Target, the DUF3253 domain-containing protein of Aquiflexum gelatinilyticum (possibly a single domain of it): MANFPDSENPNILTLAIMEMCRVRKGEEFRPEDVVKWLFPESWEYFVEDVHAAMDDLQKKGKIEVLENGEPVCSEGFANADLRIRSKS

Starting binder, a nanobody, numbered sequentially along its chain: EVQLAESGGGLVEPGGSLRLSCAASGRISDILNIGWGRQAPGKQRELVATIASNGRIYYVDSVKGRFTISRDNAKNTVYLQMNSLKPEDTAVYYCNANHLIGPFKGRESWGQGTQVTVSS

This is the structural model for those sequences.
């Protein structure tokens, strides 16, 4: 399945988020942690992309997004320290 | 397997300008974005400016309005026009390209670096 062209950054970051959910075994993490994992020195460029991927996964019911430990609906413009957790 | 060659660095007075060039060769069709990072003495390397294949541009806040990134696709070359240079911009500037090399694996490629020194 890893044969897809790189033209869709949010699609690829969707897969990376789900993999981090699996690796973290239910521990919460920040969306930035995903892009820092992939690109340790240039991750800031990808921050908008990983937030878009997070929003998509939440809409599809694949993950939970947390603010201050509470589940929230992600918004296109949130200023909070958002965290991701896998759905069990 | 991407080769990145920087040029254009030098010594310049505060308020001056320089233009950096980065020629990319080798396996360049997979590049997600290409741009510039910099490393000042005693600091970690930071991303400065980058441009994606679809034209989306990023700048670090400290250079917005002063630096302009552009790309000449025919030459596979990326340029960084640096205006209104400050002593704080003194660093080695590295060309950077990012790839995905697998479904969960990224690769950051960096050139050899070109020195930019801003001093009176």
């Amino acid at each position: 399945m890893a044969n897809f062209p790189d033209s869709e950054n949010p699609n690829i970051l969707t897969l990376a988020i789900m993999e981090m959910c699996r690796v973290r075994k239910g521990e919460e993490f920040r969306p930035e942690d995903v892009v820092k994992w992939l690109f340790p020195e240039s991750w800031e460029y990808f921050v908008e992309d990983v937030h878009a991927a997070m929003d998509d996964l939440q809409k599809k019911g694949k993950i939970e997004v947390l603010e201050n430990g509470e589940p929230v609906c992600s918004e296109g413009f949130a200023n909070a320290d958002l965290r991701i957790r896998s759905k069990s | 397997e991407v080769q990145l060659a920087e040029s254009g660095g030098g010594l310049v007075e505060p308020g001056g300008s320089l233009r950096l060039s980065c020629a990319a060769s080798g396996r360049i069709s997979d590049i997600l974005n290409i741009g510039w990072g910099r490393q000042a003495p005693g600091k970690q390397r930071e991303l400065v400016a980058t441009i994606a294949s679809n034209g989306r541009i990023y700048y670090v806040d400290s250079v917005k309005g002063r630096f302009t990134i552009s790309r000449d696709n025919a030459k596979n070359t990326v340029y960084l026009q640096m205006n209104s240079l400050k002593p704080e911009d003194t660093a080695v500037y590295y060309c950077n390209a990012n790839h995905l090399i697998g479904p969960f694996k990224g690769r950051e490629s960096w050139g050899q670096g070109t020195q930019v020194t801003v001093s009176s």

The site on the target combines helical residues, including Ile12, Leu15, Tyr45, Phe46 and Asp49, with the loop from Phe39 to Ser42. The nanobody meets it with all three CDRs and part of its framework. All structures and effects described here are model predictions, and none has been tested experimentally. Each variant is compared with the parent, the best design up to that point.

Our model suggests that S53Y hinders recognition of the target. The binder's Ser53, in CDR2, has no steady target contact, and the tyrosine variant cannot be placed reliably. No lost contact explains this, though the ring may be too bulky.

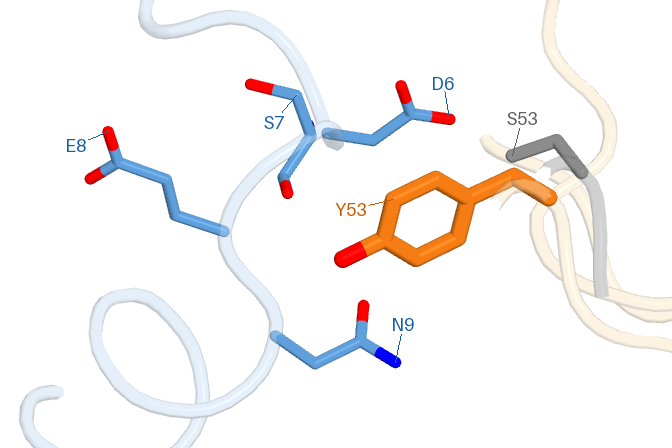
S53Y laid onto the parent's pose near target Asp6 to Asn9, with the old side chain gray, the new one orange and target residues blue. Each close-up shows one of several predicted models, with close polar atoms joined by dashes; the text counts only contacts that most of the models share.

Predicted affinity after N33D is reduced. Asn33 in CDR1 rests against the target's Tyr45, while aspartate leaves the binding mode uncertain. The two side chains are similar in size, so a negative charge near this acidic surface is the likely problem.

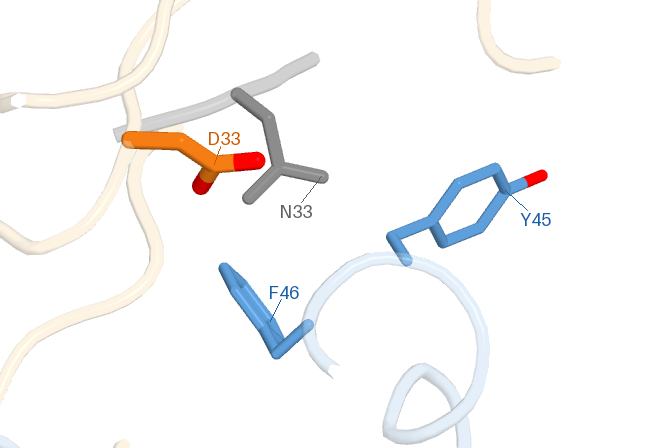
N33D with target Tyr45 and Phe46.

The modelled interaction of the N98Q variant loses strength against the parent. Asn98 in CDR3 contacts the target's Phe39 and Phe46 and hydrogen-bonds to its Ser42. Glutamine yields no dependable complex, suggesting that the amide fits only at the shorter reach.

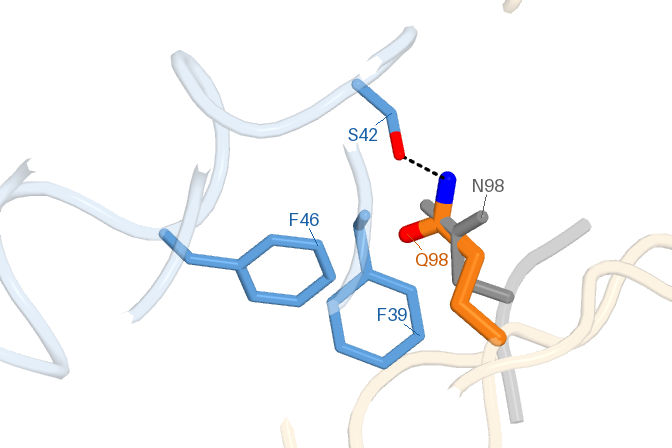
N98Q with target Phe39, Ser42 and Phe46.

Our model suggests that E108Q has little net effect on recognition. Glu108 in CDR3 lies along target residues 39 to 41, hydrogen-bonding to the Glu41 and Ser42 backbone and to the Ser42 side chain, despite the like charge of Glu41. Glutamine only grazes the target, and the pose shifts. The binder gains contacts with the target's Asn3 and Phe4, but loses two with Tyr45 and the salt bridge from its own Arg45 to Glu41. These changes may cancel, and the parent is kept.

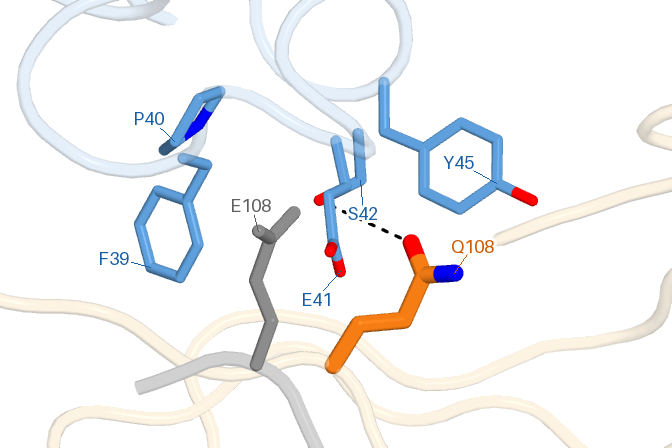
E108Q with target Phe39 to Ser42 and Tyr45.

Affinity after R56Y is predicted to fall. Arg56 in CDR2 lies against the target's Tyr45, hydrogen-bonds to its backbone and forms a salt bridge with target Asp49. Tyrosine cannot supply that positive charge, which may be why no convincing arrangement emerges.

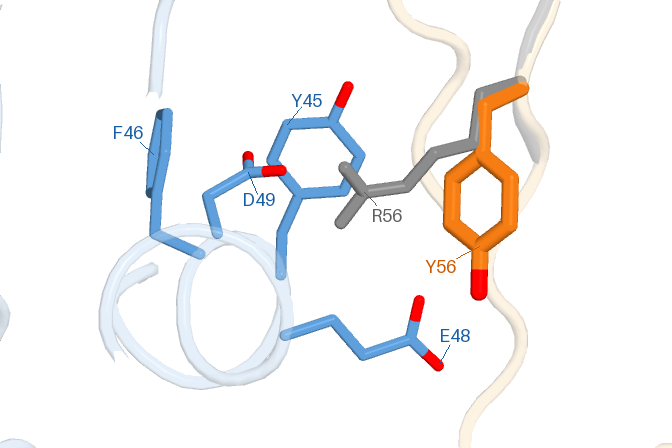
R56Y laid onto the parent's pose, with target Tyr45, Phe46, Glu48 and Asp49.

The R107Y variant keeps roughly the parent's computed strength. At this CDR3 position, arginine and tyrosine alike only brush the target's Leu38 and Phe39, so the side chain probably contributes little. Arginine stays.

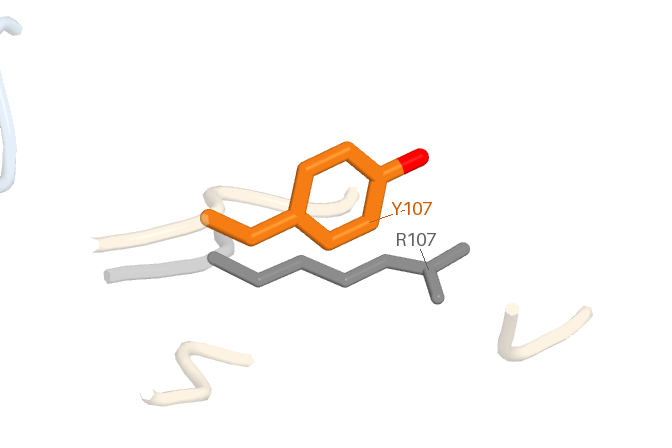
R107Y, with no target residue close enough to draw.

Our model suggests that K105R leaves recognition much as it is. This CDR3 substitution preserves both the positive charge and a glancing contact with the target's Leu38. It is not carried forward.

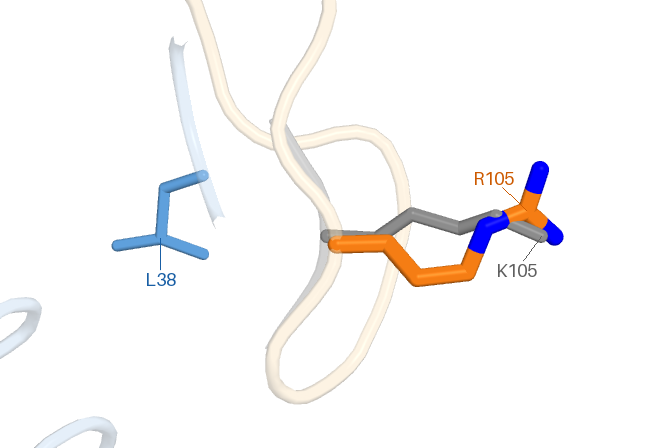
K105R with target Leu38.

Expected affinity after Y58I is lower. Tyr58 in CDR2 lies against the target's Glu44 and Tyr45 and hydrogen-bonds to Glu44. With isoleucine the model finds no trustworthy placement, perhaps because a short, branched chain cannot replace the flat ring.

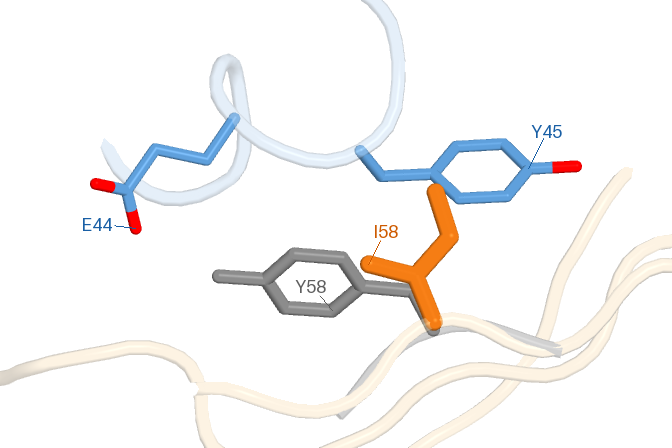
Y58I laid onto the parent's pose, with target Glu44 and Tyr45.

The modelled interaction of the L100Q variant gains greatly in strength over the parent. Leu100 in CDR3 contacts the target's Ile12 and Phe39, whereas glutamine keeps only Ile12. The contacts do not explain the gain, although a polar tip might suit a partly exposed position. This variant becomes the parent.

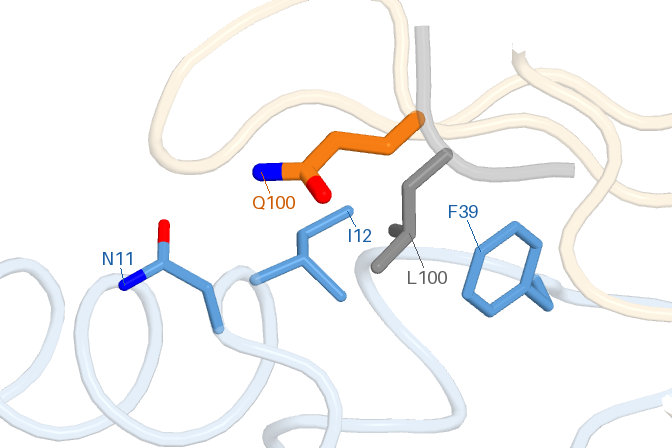
L100Q with target Asn11, Ile12 and Phe39.

Our model suggests that A52Y enhances recognition. Ala52 in CDR2 scarcely reaches the target's Tyr45, but tyrosine rests against it and hydrogen-bonds to its backbone. The binder's Trp36 and Ala49 also gain backbone hydrogen bonds to Tyr45, and its Asn73 meets target Phe4, while its Asn33 and Arg56 lose their packing with Tyr45. The new ring appears to help seat the target tyrosine more securely. The parent is now L100Q+A52Y.

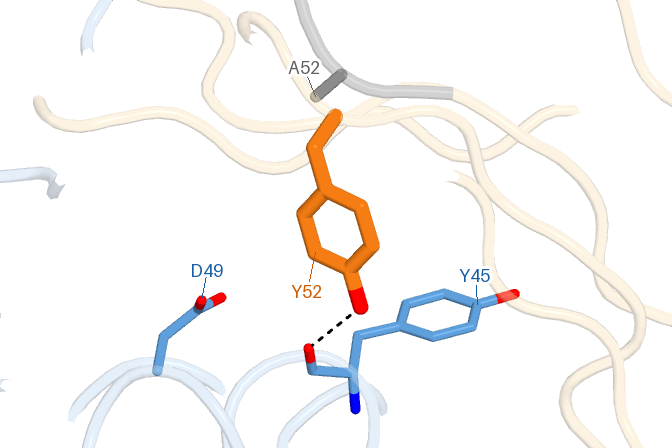
A52Y with target Tyr45 and Asp49.

Predicted affinity after L32Y is sharply reduced. Leu32 in CDR1 nestles against the target's Phe39 and Phe46, and the tyrosine variant has no well-defined bound position. This hydrophobic spot probably lacks room for a larger ring with a polar tip.

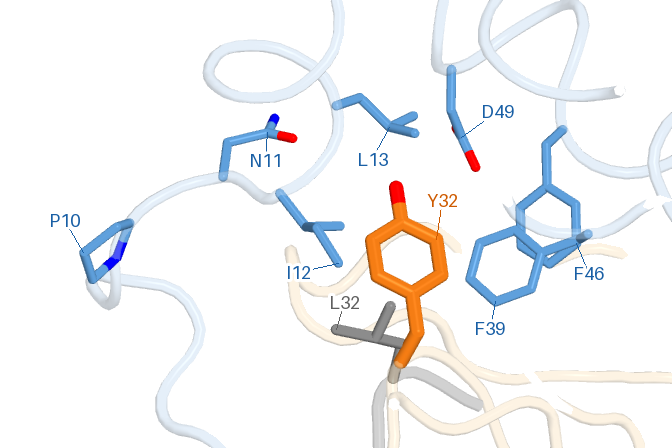
L32Y with target Pro10 to Leu13, Phe39, Phe46 and Asp49.

The S53Y variant, made on the current parent, loses much of its computed strength. Ser53 now touches the target's Pro5, and tyrosine reaches Pro10 as well. The binder's Tyr52 and Arg56 pick up contacts with target Phe46 and Glu48, respectively. However, three framework interactions disappear: Trp36 with target Tyr45, Arg45 with target Glu41, and Leu47 with target Ser42. Bulk here may lever the framework away, consistent with the earlier result for this substitution.

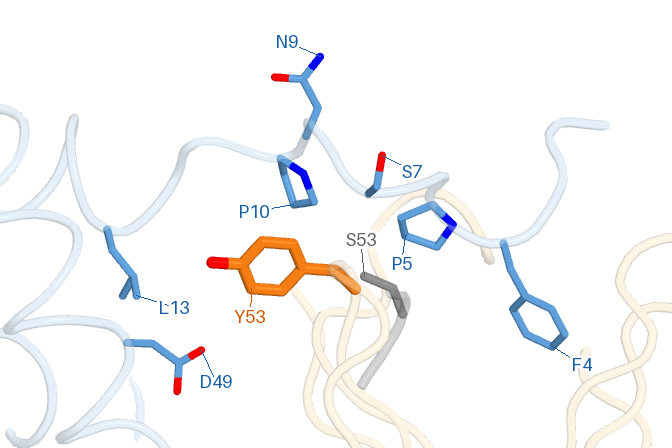
S53Y with target Phe4, Pro5, Ser7, Asn9, Pro10, Leu13 and Asp49.

Our model suggests that E108D strongly hinders recognition. Aspartate retains glutamate's contacts with the target's Phe39, Glu41 and Ser42, and adds a hydrogen bond to Ser42. Elsewhere, the binder's Arg56 loses a salt bridge that the parent makes with target Glu48. The shorter side chain may tug the binder out of position, but the contacts hardly account for so large a drop.

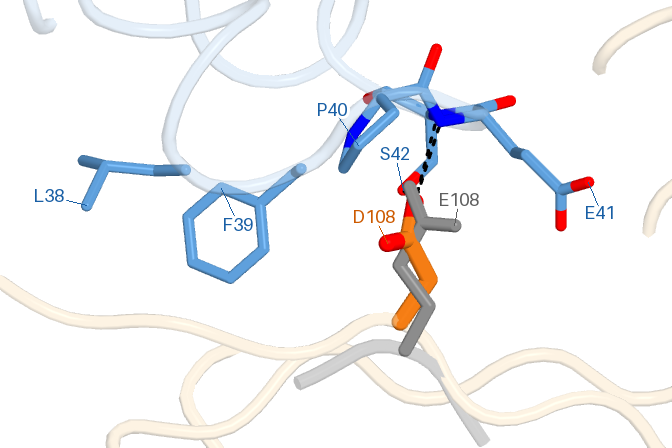
E108D with target Leu38 to Ser42.

Expected affinity after Y58F is about the same. In this parent, Tyr58 contacts only the target's Tyr45, and phenylalanine does likewise. Together with the isoleucine result on the starting design, this suggests that the ring matters more than the hydroxyl. Tyrosine is retained.

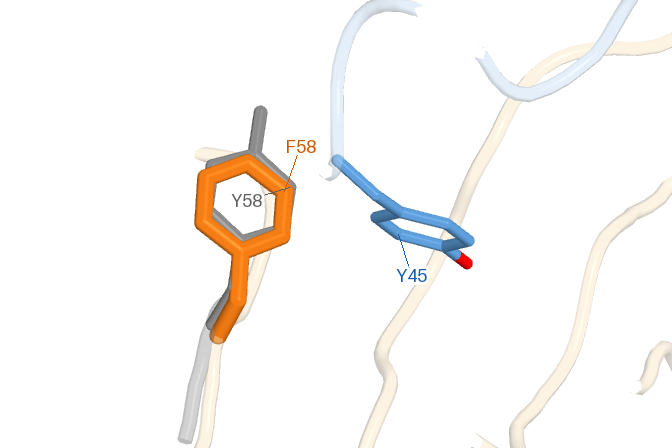
Y58F with target Tyr45.

The modelled interaction of the N98P variant is far weaker than the parent's. Proline lacks the amide with which Asn98 bonds to the target's Ser42 beside Phe39 and Phe46, and it constrains the CDR3 backbone. As with glutamine, no reliable complex results, which points to a need for asparagine's particular geometry.

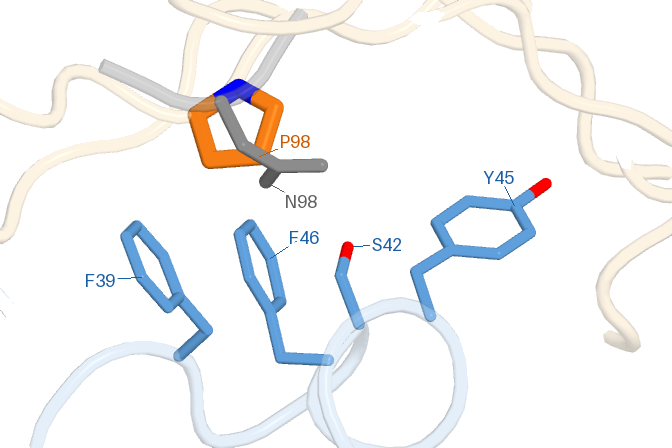
N98P laid onto the parent's pose, with target Phe39, Ser42, Tyr45 and Phe46.

Our model suggests that G106E greatly impairs recognition. Gly106 in CDR3 only skims the target's Ile12, Leu38 and Phe39, yet glutamate leaves the pose unresolved. The loop may need glycine's flexibility, or a charged side chain may fit poorly beside these hydrophobic residues.

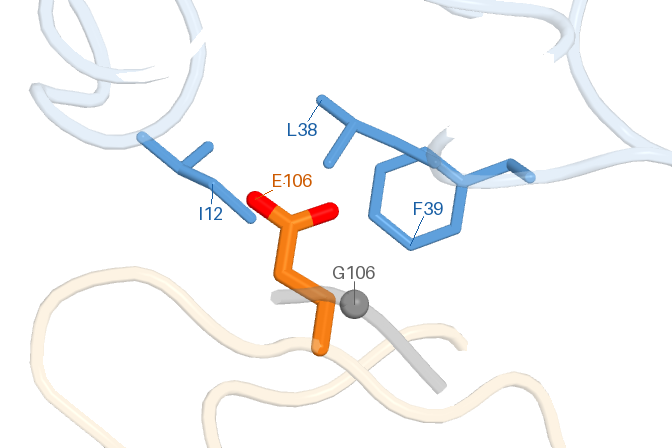
G106E laid onto the parent's pose, with target Ile12, Leu38 and Phe39.

Predicted affinity after I28V is essentially unchanged. Ile28 in CDR1 touches the target's Asn3, and valine touches its Ala2 instead. This peripheral contact seems to accept either side chain, and the parent stands.

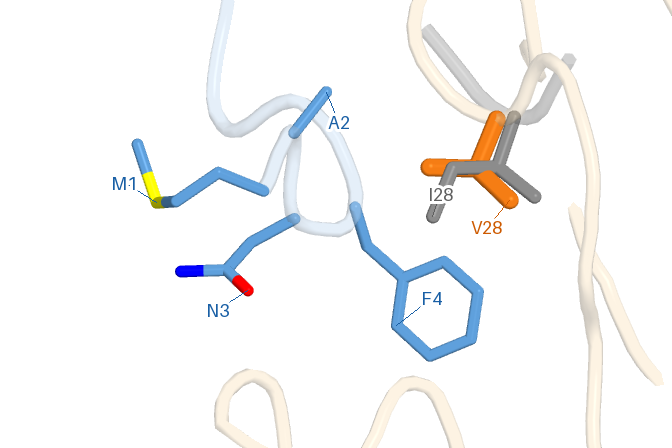
I28V with target Met1 to Phe4.

The N96A variant falls far below the parent in computed strength. Asn96 in CDR3 makes only marginal contact with the target's Ser42 and Tyr45, but with alanine the model cannot settle on a complex. Direct contacts do not explain this; the amide may support the shape of the binder around Tyr45.

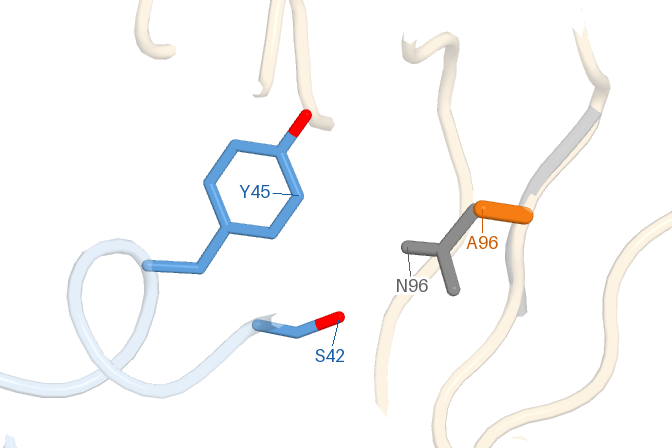
N96A laid onto the parent's pose, with target Ser42 and Tyr45.

The best design is L100Q+A52Y, predicted to bind far better than the start, with moderate confidence in its interface: EVQLAESGGGLVEPGGSLRLSCAASGRISDILNIGWGRQAPGKQRELVATIYSNGRIYYVDSVKGRFTISRDNAKNTVYLQMNSLKPEDTAVYYCNANHQIGPFKGRESWGQGTQVTVSS

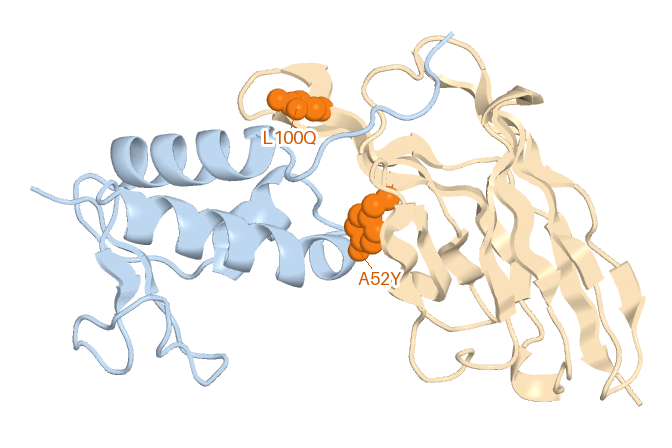
The whole final complex, with the target pale blue, the binder pale orange and the side chains that differ from the start as orange spheres.

The predictions favor a binder that surrounds the target's Tyr45, with tyrosine at position 52, an aromatic ring at 58 and backbone hydrogen bonds from the framework. Target Phe39 and Phe46 are best met by a compact hydrophobe, Leu32, and by the short amide of Asn98, which also bonds to target Ser42. Positive charge suits the acidic patches, with the binder's Arg56 facing Glu48 and Asp49 and its Arg45 facing Glu41. In CDR3, the model prefers glutamine to leucine at 100, beside target Ile12, and glutamate to aspartate at 108. It also favors keeping Asn96 and Gly106, despite their slight contacts. The binder's Phe104 covers target Leu15, Ala16 and Glu19, though its contribution is untested.

Binder positions 28, 105 and 107 tolerate the substitutions tried. The predictions argue against bulky rings at 32 and 53, acidic side chains at 33 and 106, loss of the positive charge at 56 or the ring at 58, and a longer or more rigid residue at 98.